# Designing a nanobody against a desulfoferrodoxin iron-binding domain protein

The target is the desulfoferrodoxin ferrous iron-binding domain-containing protein from Omnitrophica WOR_2 bacterium SM23_72.

Target sequence: MKKLFLCLLMFSFTATALAHSPTHIEVSFNRETKILAAKIIHPVEKPSNHYIERVEIFLNGSKILRHEISRQDTENEQVVLYLIPDVKTGDELSVRAYCSITGEKEKKIKIE

Starting nanobody, numbered sequentially rather than by an antibody scheme: QVQLVESGGGLVQAGDSLTLSCAASGRTDSIHLTGWFRQHPGKEREFVASIKWKDGSTYYADSVKGRFTISRDDVKNMVYLQMNSLKPEDTAVYYCAAKVKRYRGGTLPSYDYWGQGTQVTVSS

Predicted structure:
């Protein structure tokens, strides 16, 4: 029956593809390469229209990098990698990611 | 410099329909996204719907999907929010907002320009 199929499809799309904040940010820092890696989980239907538009990096509260993006890597995530050579033990790195439609998320890590 | 003026708010009963309008003026060529937000008494502003100016793609909050429709008139620089099957929980001040193309960051992730708001009250 086509009506039940249409209702299920609408519910699935509406429940999972809404424009709002990233759901999760995975952050790591490699002390040997000095590379900060972030995987920003942000499920979308059309990565060219709905994406992480901006990533900001803070070192000990000071913004050190802003990356503007005009499309998302995949339907599920945006991955970013940044070389930050002056990070040392005790520093705090923060990744702030912004949705192109609405919402943002921030993840902090402490460097050990 | 974008100016946004909302209109069409009012008092209606549950189950009624209402259309909100947002007139955009000024540097409207810089707008790439227009949306509607609403603020319930004592609560933070929440996203309702948005429409991209380039291709007409639309996005909706779960709470309004299927009941509300956002649309745009390119010639008049008008954005509309058609609200059907209104519920008392839709009672709020509704704001039109616009996001412009930017070359430099410094603004929070919210929309850049906001209207004054229009009250929608839905009685039981």
């Amino acid at each position: 029956m086509k009506k039940l199929f249409l209702c299920l499809l609408m519910f699935s799309f509406t429940a999972t593809a809404l424009a709002h904040s990233p759901t999760h940010i995975e952050v790591s820092f490699n002390r040997e390469t000095k590379i900060l890696a972030a995987k920003i989980i942000h499920p979308v239907e059309k990565p060219s229209n709905h994406y992480i538009e901006r990533v900001e990096i803070f070192l000990n509260g000071s913004k050190i990098l802003r990356h503007e993006i005009s499309r998302q890597d995949t339907e599920n995530e945006q991955v970013v990698l940044y070389l930050i050579p002056d990070v040392k033990t005790g520093d705090e790195l923060s990744v702030r990611a912004y949705c192109s439609i609405t919402g943002e998320k921030e993840k902090k890590i402490k460097i050990e | 410099q974008v100016q946004l003026v909302e209109s069409g708010g009012g008092l209606v009963q549950a189950g009624d329909s209402l259309t909100l309008s947002c007139a955009a003026s000024g540097r409207t060529d810089s707008i790439h996204l227009t949306g509607w937000f609403r603020q319930h008494p004592g609560k933070e502003r929440e996203f309702v719907a948005s429409i991209k100016w380039k291709d007409g793609s639309t996005y909706y909050a779960d709470s309004v999907k299927g009941r509300f429709t956002i649309s745009r008139d390119d010639v008049k620089n008008m954005v509309y929010l058609q609200m059907n099957s209104l519920k008392p929980e839709d009672t709020a001040v509704y704001y039109c907002a616009a996001k412009v193309k930017r070359y430099r960051g410094g603004t929070l992730p919210s929309y850049d320009y906001w209207g004054q708001g229009t009250q929608v009250t839905v009685s039981s």

Every structure and outcome here is a model's prediction, untested by experiment.

## Y59->F/G105->A

In the binder's CDR2, Y59 rests against target A19, H50 and I101, while the backbone of CDR3's G105 hydrogen-bonds to target R66. Predicted engagement after Y59->F/G105->A is comparable to the starting design, which remains the running best.

F59 keeps H50 and I101, suggesting that the ring matters more than its hydroxyl. A105 only grazes R66, but binder R104 takes over the backbone bond.

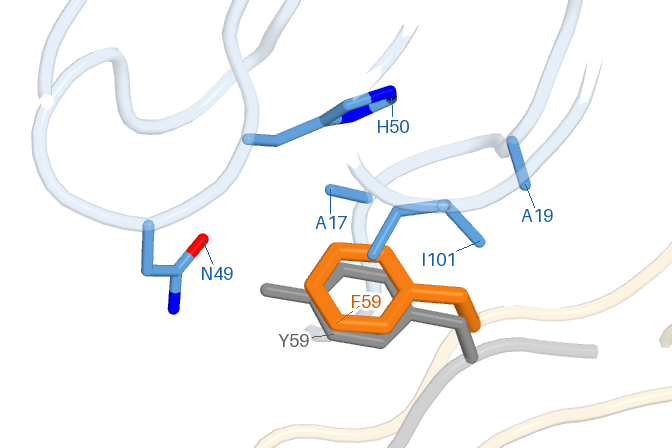
Y59->F near target A19, H50 and I101, with the old side chain gray, the new one orange and target residues blue. Throughout, dashed lines are the polar contacts of just the one model drawn; a bond that most other predictions lack is treated as absent in the text.

## L108->S/P109->G

In CDR3, L108 only brushes target R54, and P109 makes no lasting contact. With L108->S/P109->G, the nanobody is predicted to bind more strongly, and this candidate becomes the running best.

S108 hydrogen-bonds to target R54, R66 and E68, and the G109 backbone to target E53. Binder R102 also reaches target E68 and I69. A smaller, more flexible loop probably settles closer to these charged strands.

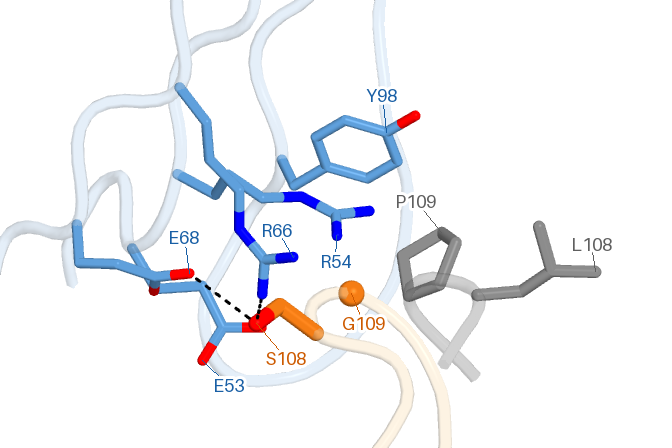
L108->S/P109->G near target E53, R54, R66 and E68, with the old binder laid onto the new pose.

## D55->S/S57->N

D55 and S57 in CDR2 both hydrogen-bond to N49, in a target loop. Owing to D55->S/S57->N, the modelled complex weakens.

S55 loses contact, and N57 merely skims target K46 and N49. Both replacements are polar, but apparently lack the geometry to hold the asparagine.

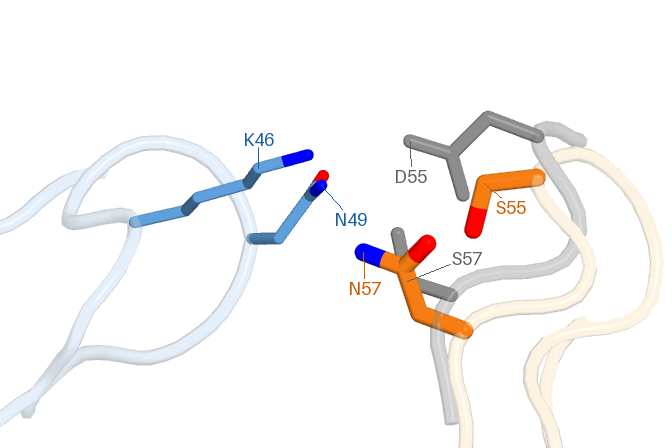
D55->S/S57->N beside target K46 and N49.

## S50->V/Y59->E

CDR2's S50 lightly touches target I101, and Y59 lies against target H20, H50 and I101. The prediction for S50->V/Y59->E is strongly unfavorable.

V50 gains contact with I101, but E59 only grazes H50, and binder L33 loses I101. Replacing a ring with a charge beside this greasy residue is a likely cost, though the mutations are not separated.

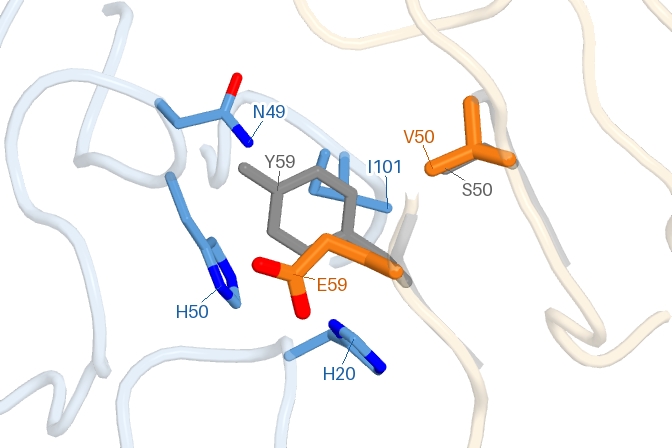
S50->V/Y59->E near target H20, H50 and I101.

## T107->Y

CDR3's T107 has no persistent contact with the target. Predicted affinity following T107->Y turns out lower.

The Y107 backbone bonds to target E68, but binder R102 loses target E68 and I69, and S108 loses target R66. The bulky ring may disturb its neighbors.

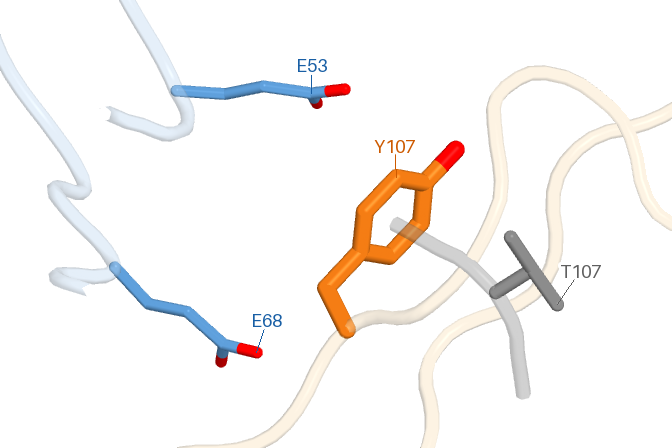
T107->Y near target E53 and E68, with the old binder laid onto the new pose.

## S108->V/G109->L

Binder S108 bonds to target R54, R66 and E68, and G109 to target E53. Think of S108->V/G109->L as a predicted downgrade to binding.

Neither new residue holds the target, the nanobody repositions, and its R102 lets go. Hydrophobic bulk seems a poor match for this charged surface.

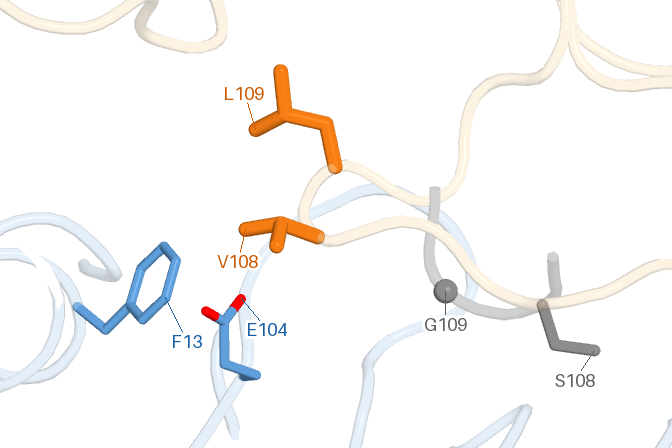
S108->V/G109->L with target F13 and E104, the old binder laid onto the new pose.

## K52->L/Y111->E

CDR2's K52 leans on target N49 and bonds to its backbone, while CDR3's Y111 bonds to the backbone of target I101. Modelled engagement after K52->L/Y111->E is greatly reduced relative to the running best.

No reliable binding arrangement emerges, so contacts cannot tell us which mutation is responsible.

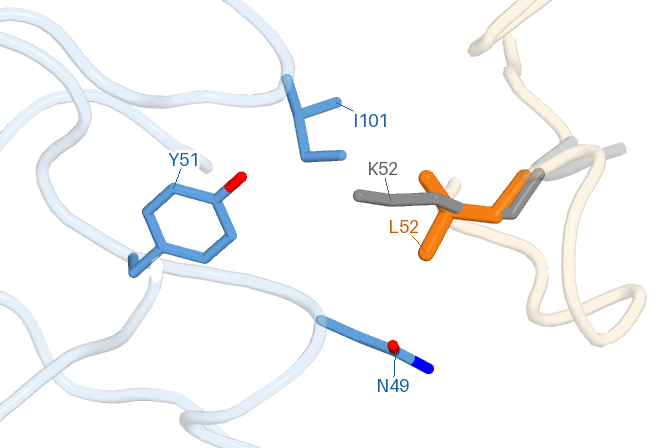
K52->L near target N49, Y51 and I101, with the variant laid onto the earlier design's pose.

## S57->D

Binder S57 hydrogen-bonds to target N49. With S57->D, the nanobody is expected to bind more strongly, giving a new running best.

D57 keeps that bond and adds a salt bridge to target K46. The short carboxylate can evidently serve both residues, which likely explains the gain.

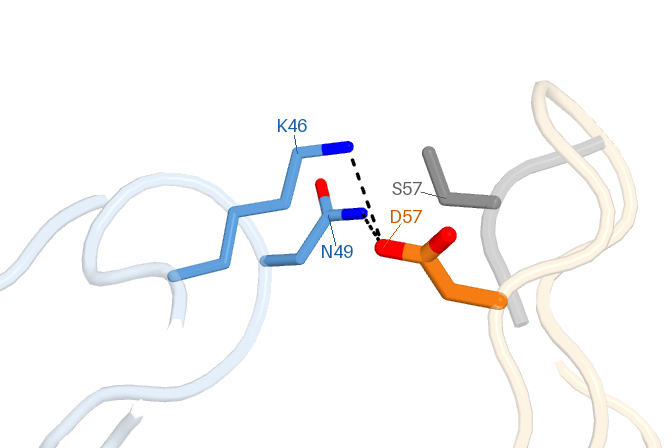
S57->D beside target K46 and N49.

## G109->P

The binder's G109 backbone bonds to target E53. Owing to G109->P, which restores the starting residue, the predicted complex weakens.

P109 makes no stable contact, and binder R102 and S108 lose their bonds to target E68. Proline has no backbone NH to donate and stiffens the loop, so glycine appears to matter in its own right.

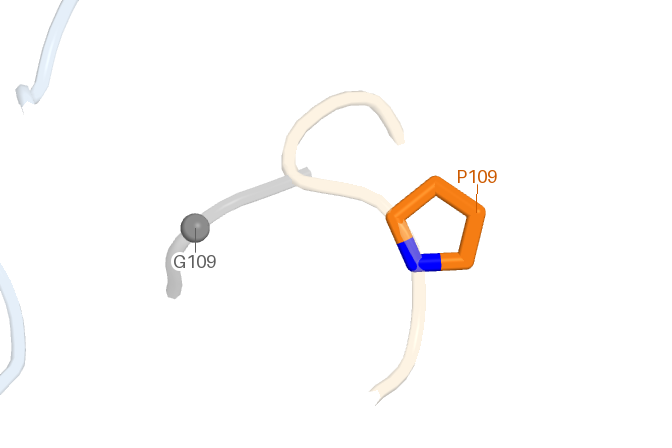
G109->P, with the old binder laid onto the new pose and no target residue close enough to draw.

## T107->D/G109->Q

Binder T107 now brushes target R66, while G109 holds target E53. T107->D/G109->Q is computed to be unfavorable.

Both new residues lose touch, the nanobody moves, and its R102 loses the salt bridge to target E68. Glutamine has a backbone NH, so glycine's size or flexibility may count too, although D107 could share the blame.

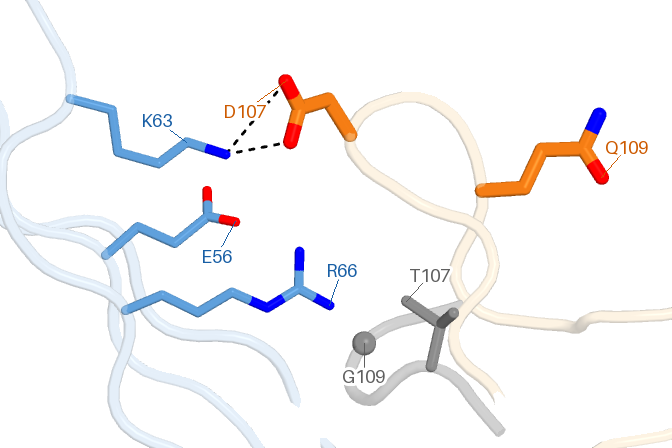
T107->D/G109->Q near target E56, K63 and R66, with the old binder laid onto the new pose.

## K52->Q/D57->T

Binder K52 contacts target N49, and D57 links target K46 and N49. Predicted affinity following K52->Q/D57->T turns out much lower.

Q52 reproduces the lysine's contacts, whereas T57 keeps only a hydrogen bond to K46. That points toward the lost carboxylate, though the contacts do not fully explain so large a drop.

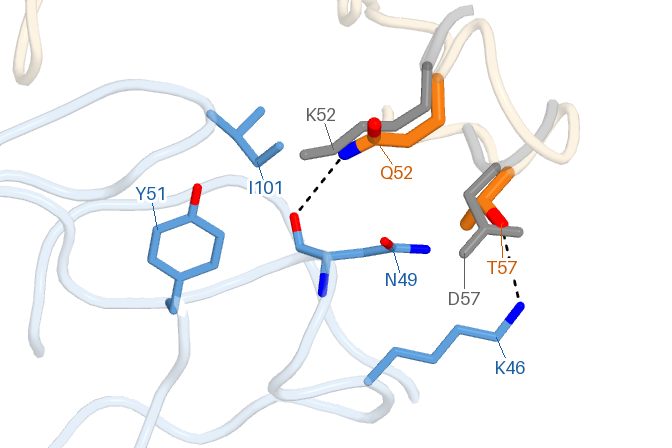
K52->Q/D57->T near target K46 and N49.

## S108->K

Binder S108 nestles against target E53 and R54, bonding to R54, R66 and E68. Think of S108->K as a downgrade to modelled binding.

K108 only skims target R54 and Y98. Despite the nearby glutamates, lysine is probably too long for this spot, and the target's arginines may repel it.

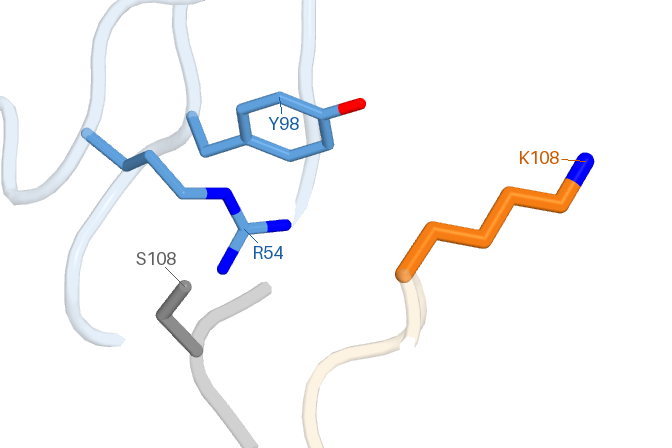
S108->K near target R54 and Y98, with the old binder laid onto the new pose.

## S50->A/K52->L

Binder S50 grazes target I101, and K52 rests on target N49 and bonds to its backbone. Predicted engagement after S50->A/K52->L is improved, and this candidate becomes the running best.

A50 still only grazes I101, and L52 stays against N49 without the bond. Binder K54 now bonds to N49, and S108 adds a bond to target R54. Less polar side chains may suit the surroundings of I101, but neither mutation can be credited alone. Leucine's acceptance here casts suspicion on Y111->E in the earlier pairing.

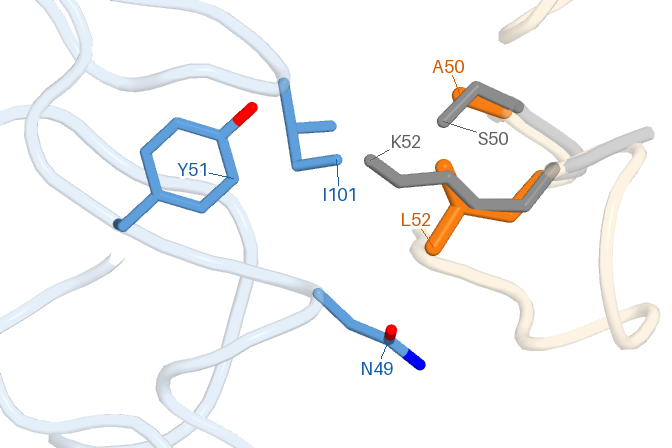
S50->A/K52->L near target N49, Y51 and I101.

## L33->E

CDR1's L33 sits against target I101. With L33->E, the nanobody is predicted to bind far less strongly.

E33 makes only glancing contact with target S100 and I101, and binder S108 and G109 lose target E53. A carboxylate is probably costly to bury against isoleucine.

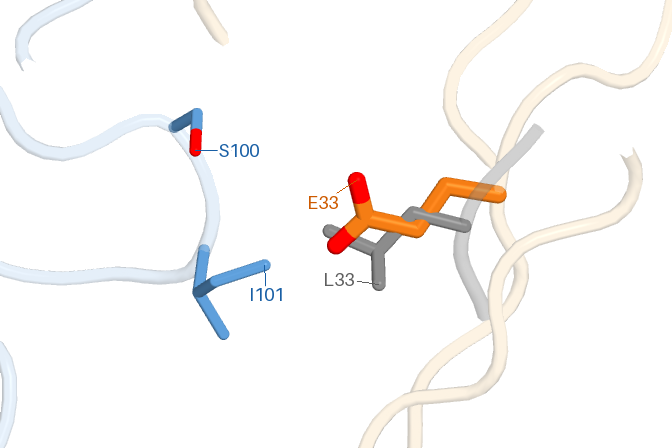
L33->E beside target S100 and I101.

## G109->T/Y111->E

Binder G109 bonds to target E53, and Y111 to the target's I101 backbone. Owing to G109->T/Y111->E, the computed complex weakens sharply.

Both contacts vanish and the nanobody sits differently. Its K101 finds target Y51 and E53, but this apparently cannot offset the losses, which extend to binder K99, R102 and S108.

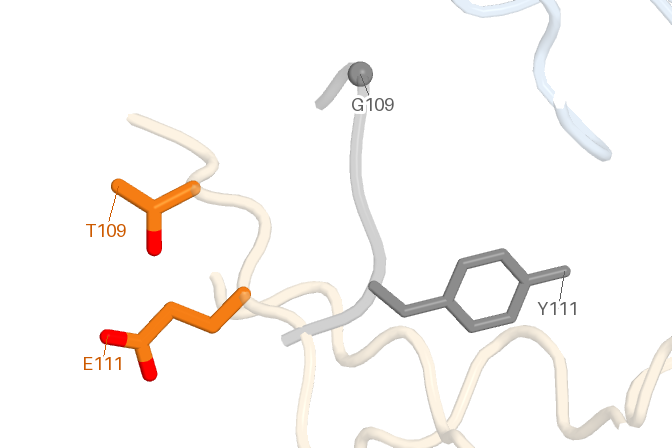
G109->T/Y111->E, with the old binder laid onto the new pose and no target residue close enough to draw.

## Y111->S

Binder Y111 reaches the backbone of target I101 with its hydroxyl. The prediction for Y111->S is strongly unfavorable.

S111 makes no lasting contact, the binder reorients, and its R102 and S108 lose contacts. Serine has a hydroxyl too, so the ring's reach and bulk seem essential. This single mutation shows that losing the tyrosine is enough for a large predicted drop.

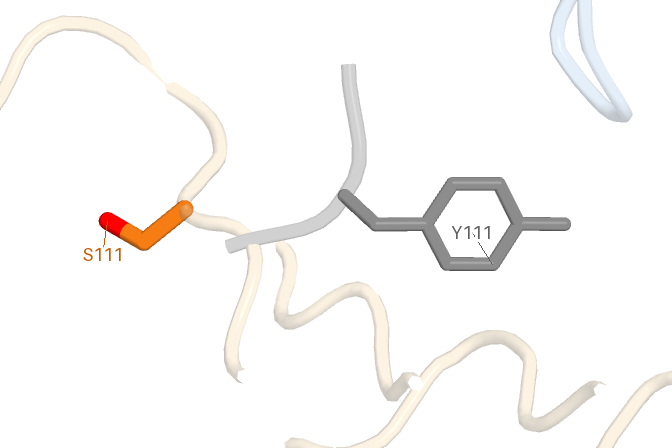
Y111->S, with the old binder laid onto the new pose and no target residue close enough to draw.

## R102->W/Y111->L

CDR3's R102 forms a salt bridge with target E68 and bonds to the target's I69 backbone, while Y111 holds target I101. Predicted affinity following R102->W/Y111->L turns out far lower.

Neither replacement keeps hold, and the docking changes. Leucine lacks the hydroxyl and tryptophan the charge, but losing Y111 could explain the drop alone, leaving R102's share uncertain.

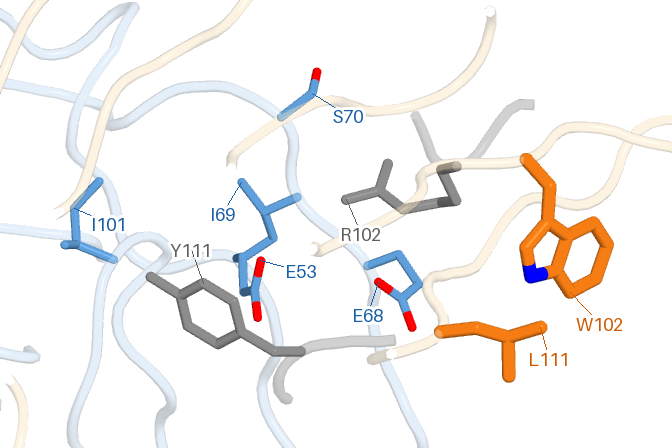
R102->W/Y111->L near target E68, I69 and I101.

## S108->R

Binder S108 lies against target E53 and bonds to target R54 and E68. Think of S108->R as an expected downgrade to binding.

R108 finds no stable partner, and binder G109 loses its bond to E53. As with lysine, a long cation probably cannot fit where serine does.

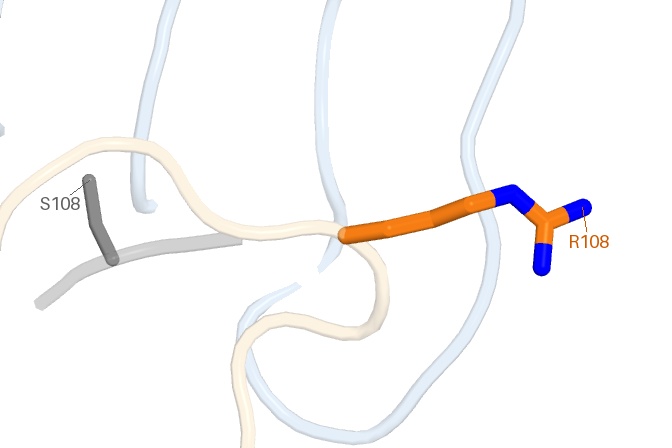
S108->R, with the old binder laid onto the new pose and no target residue close enough to draw.

## The final design

The overall best carries S50->A/K52->L/S57->D/L108->S/P109->G. It is predicted to bind far better than the start, with a confidently modelled interface.

Final sequence: QVQLVESGGGLVQAGDSLTLSCAASGRTDSIHLTGWFRQHPGKEREFVAAILWKDGDTYYADSVKGRFTISRDDVKNMVYLQMNSLKPEDTAVYYCAAKVKRYRGGTSGSYDYWGQGTQVTVSS

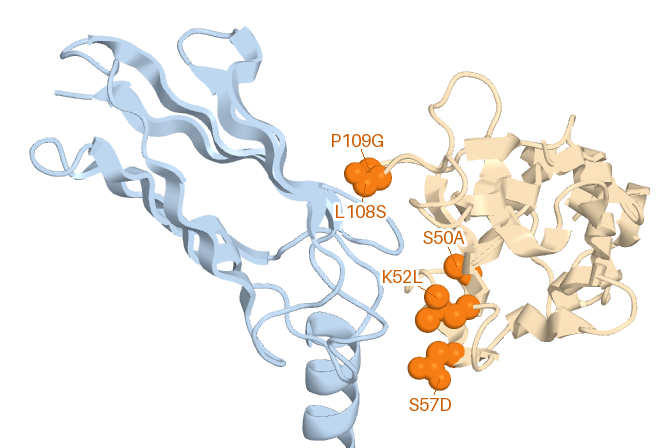
The final complex, with the target pale blue, the binder pale orange and side chains that differ from the start as orange spheres.

## What this target wants from a binder

Around target I101, the predictions favor hydrophobic and aromatic cover from binder L33 and Y59, with Y111 reaching the target backbone. Framework F47 also lies here, though it is never varied. Phenylalanine appears acceptable at 59.

At target K46 and N49, they favor aspartate at binder 57, supported by hydrogen bonds from binder K54 and D55. Alanine at 50 and leucine at 52 are favored as a pair.

Along the strands bearing target E53, R54 and E68, they favor a small serine at binder 108 and glycine at 109. Binder K99 and R102 supply the salt bridges, though neither is tested alone.

The predictions argue against acidic residues beside target I101, against replacing binder Y111, and against bulk at binder 107 to 109, where even a polar or charged side chain tends to cost the loop its existing bonds.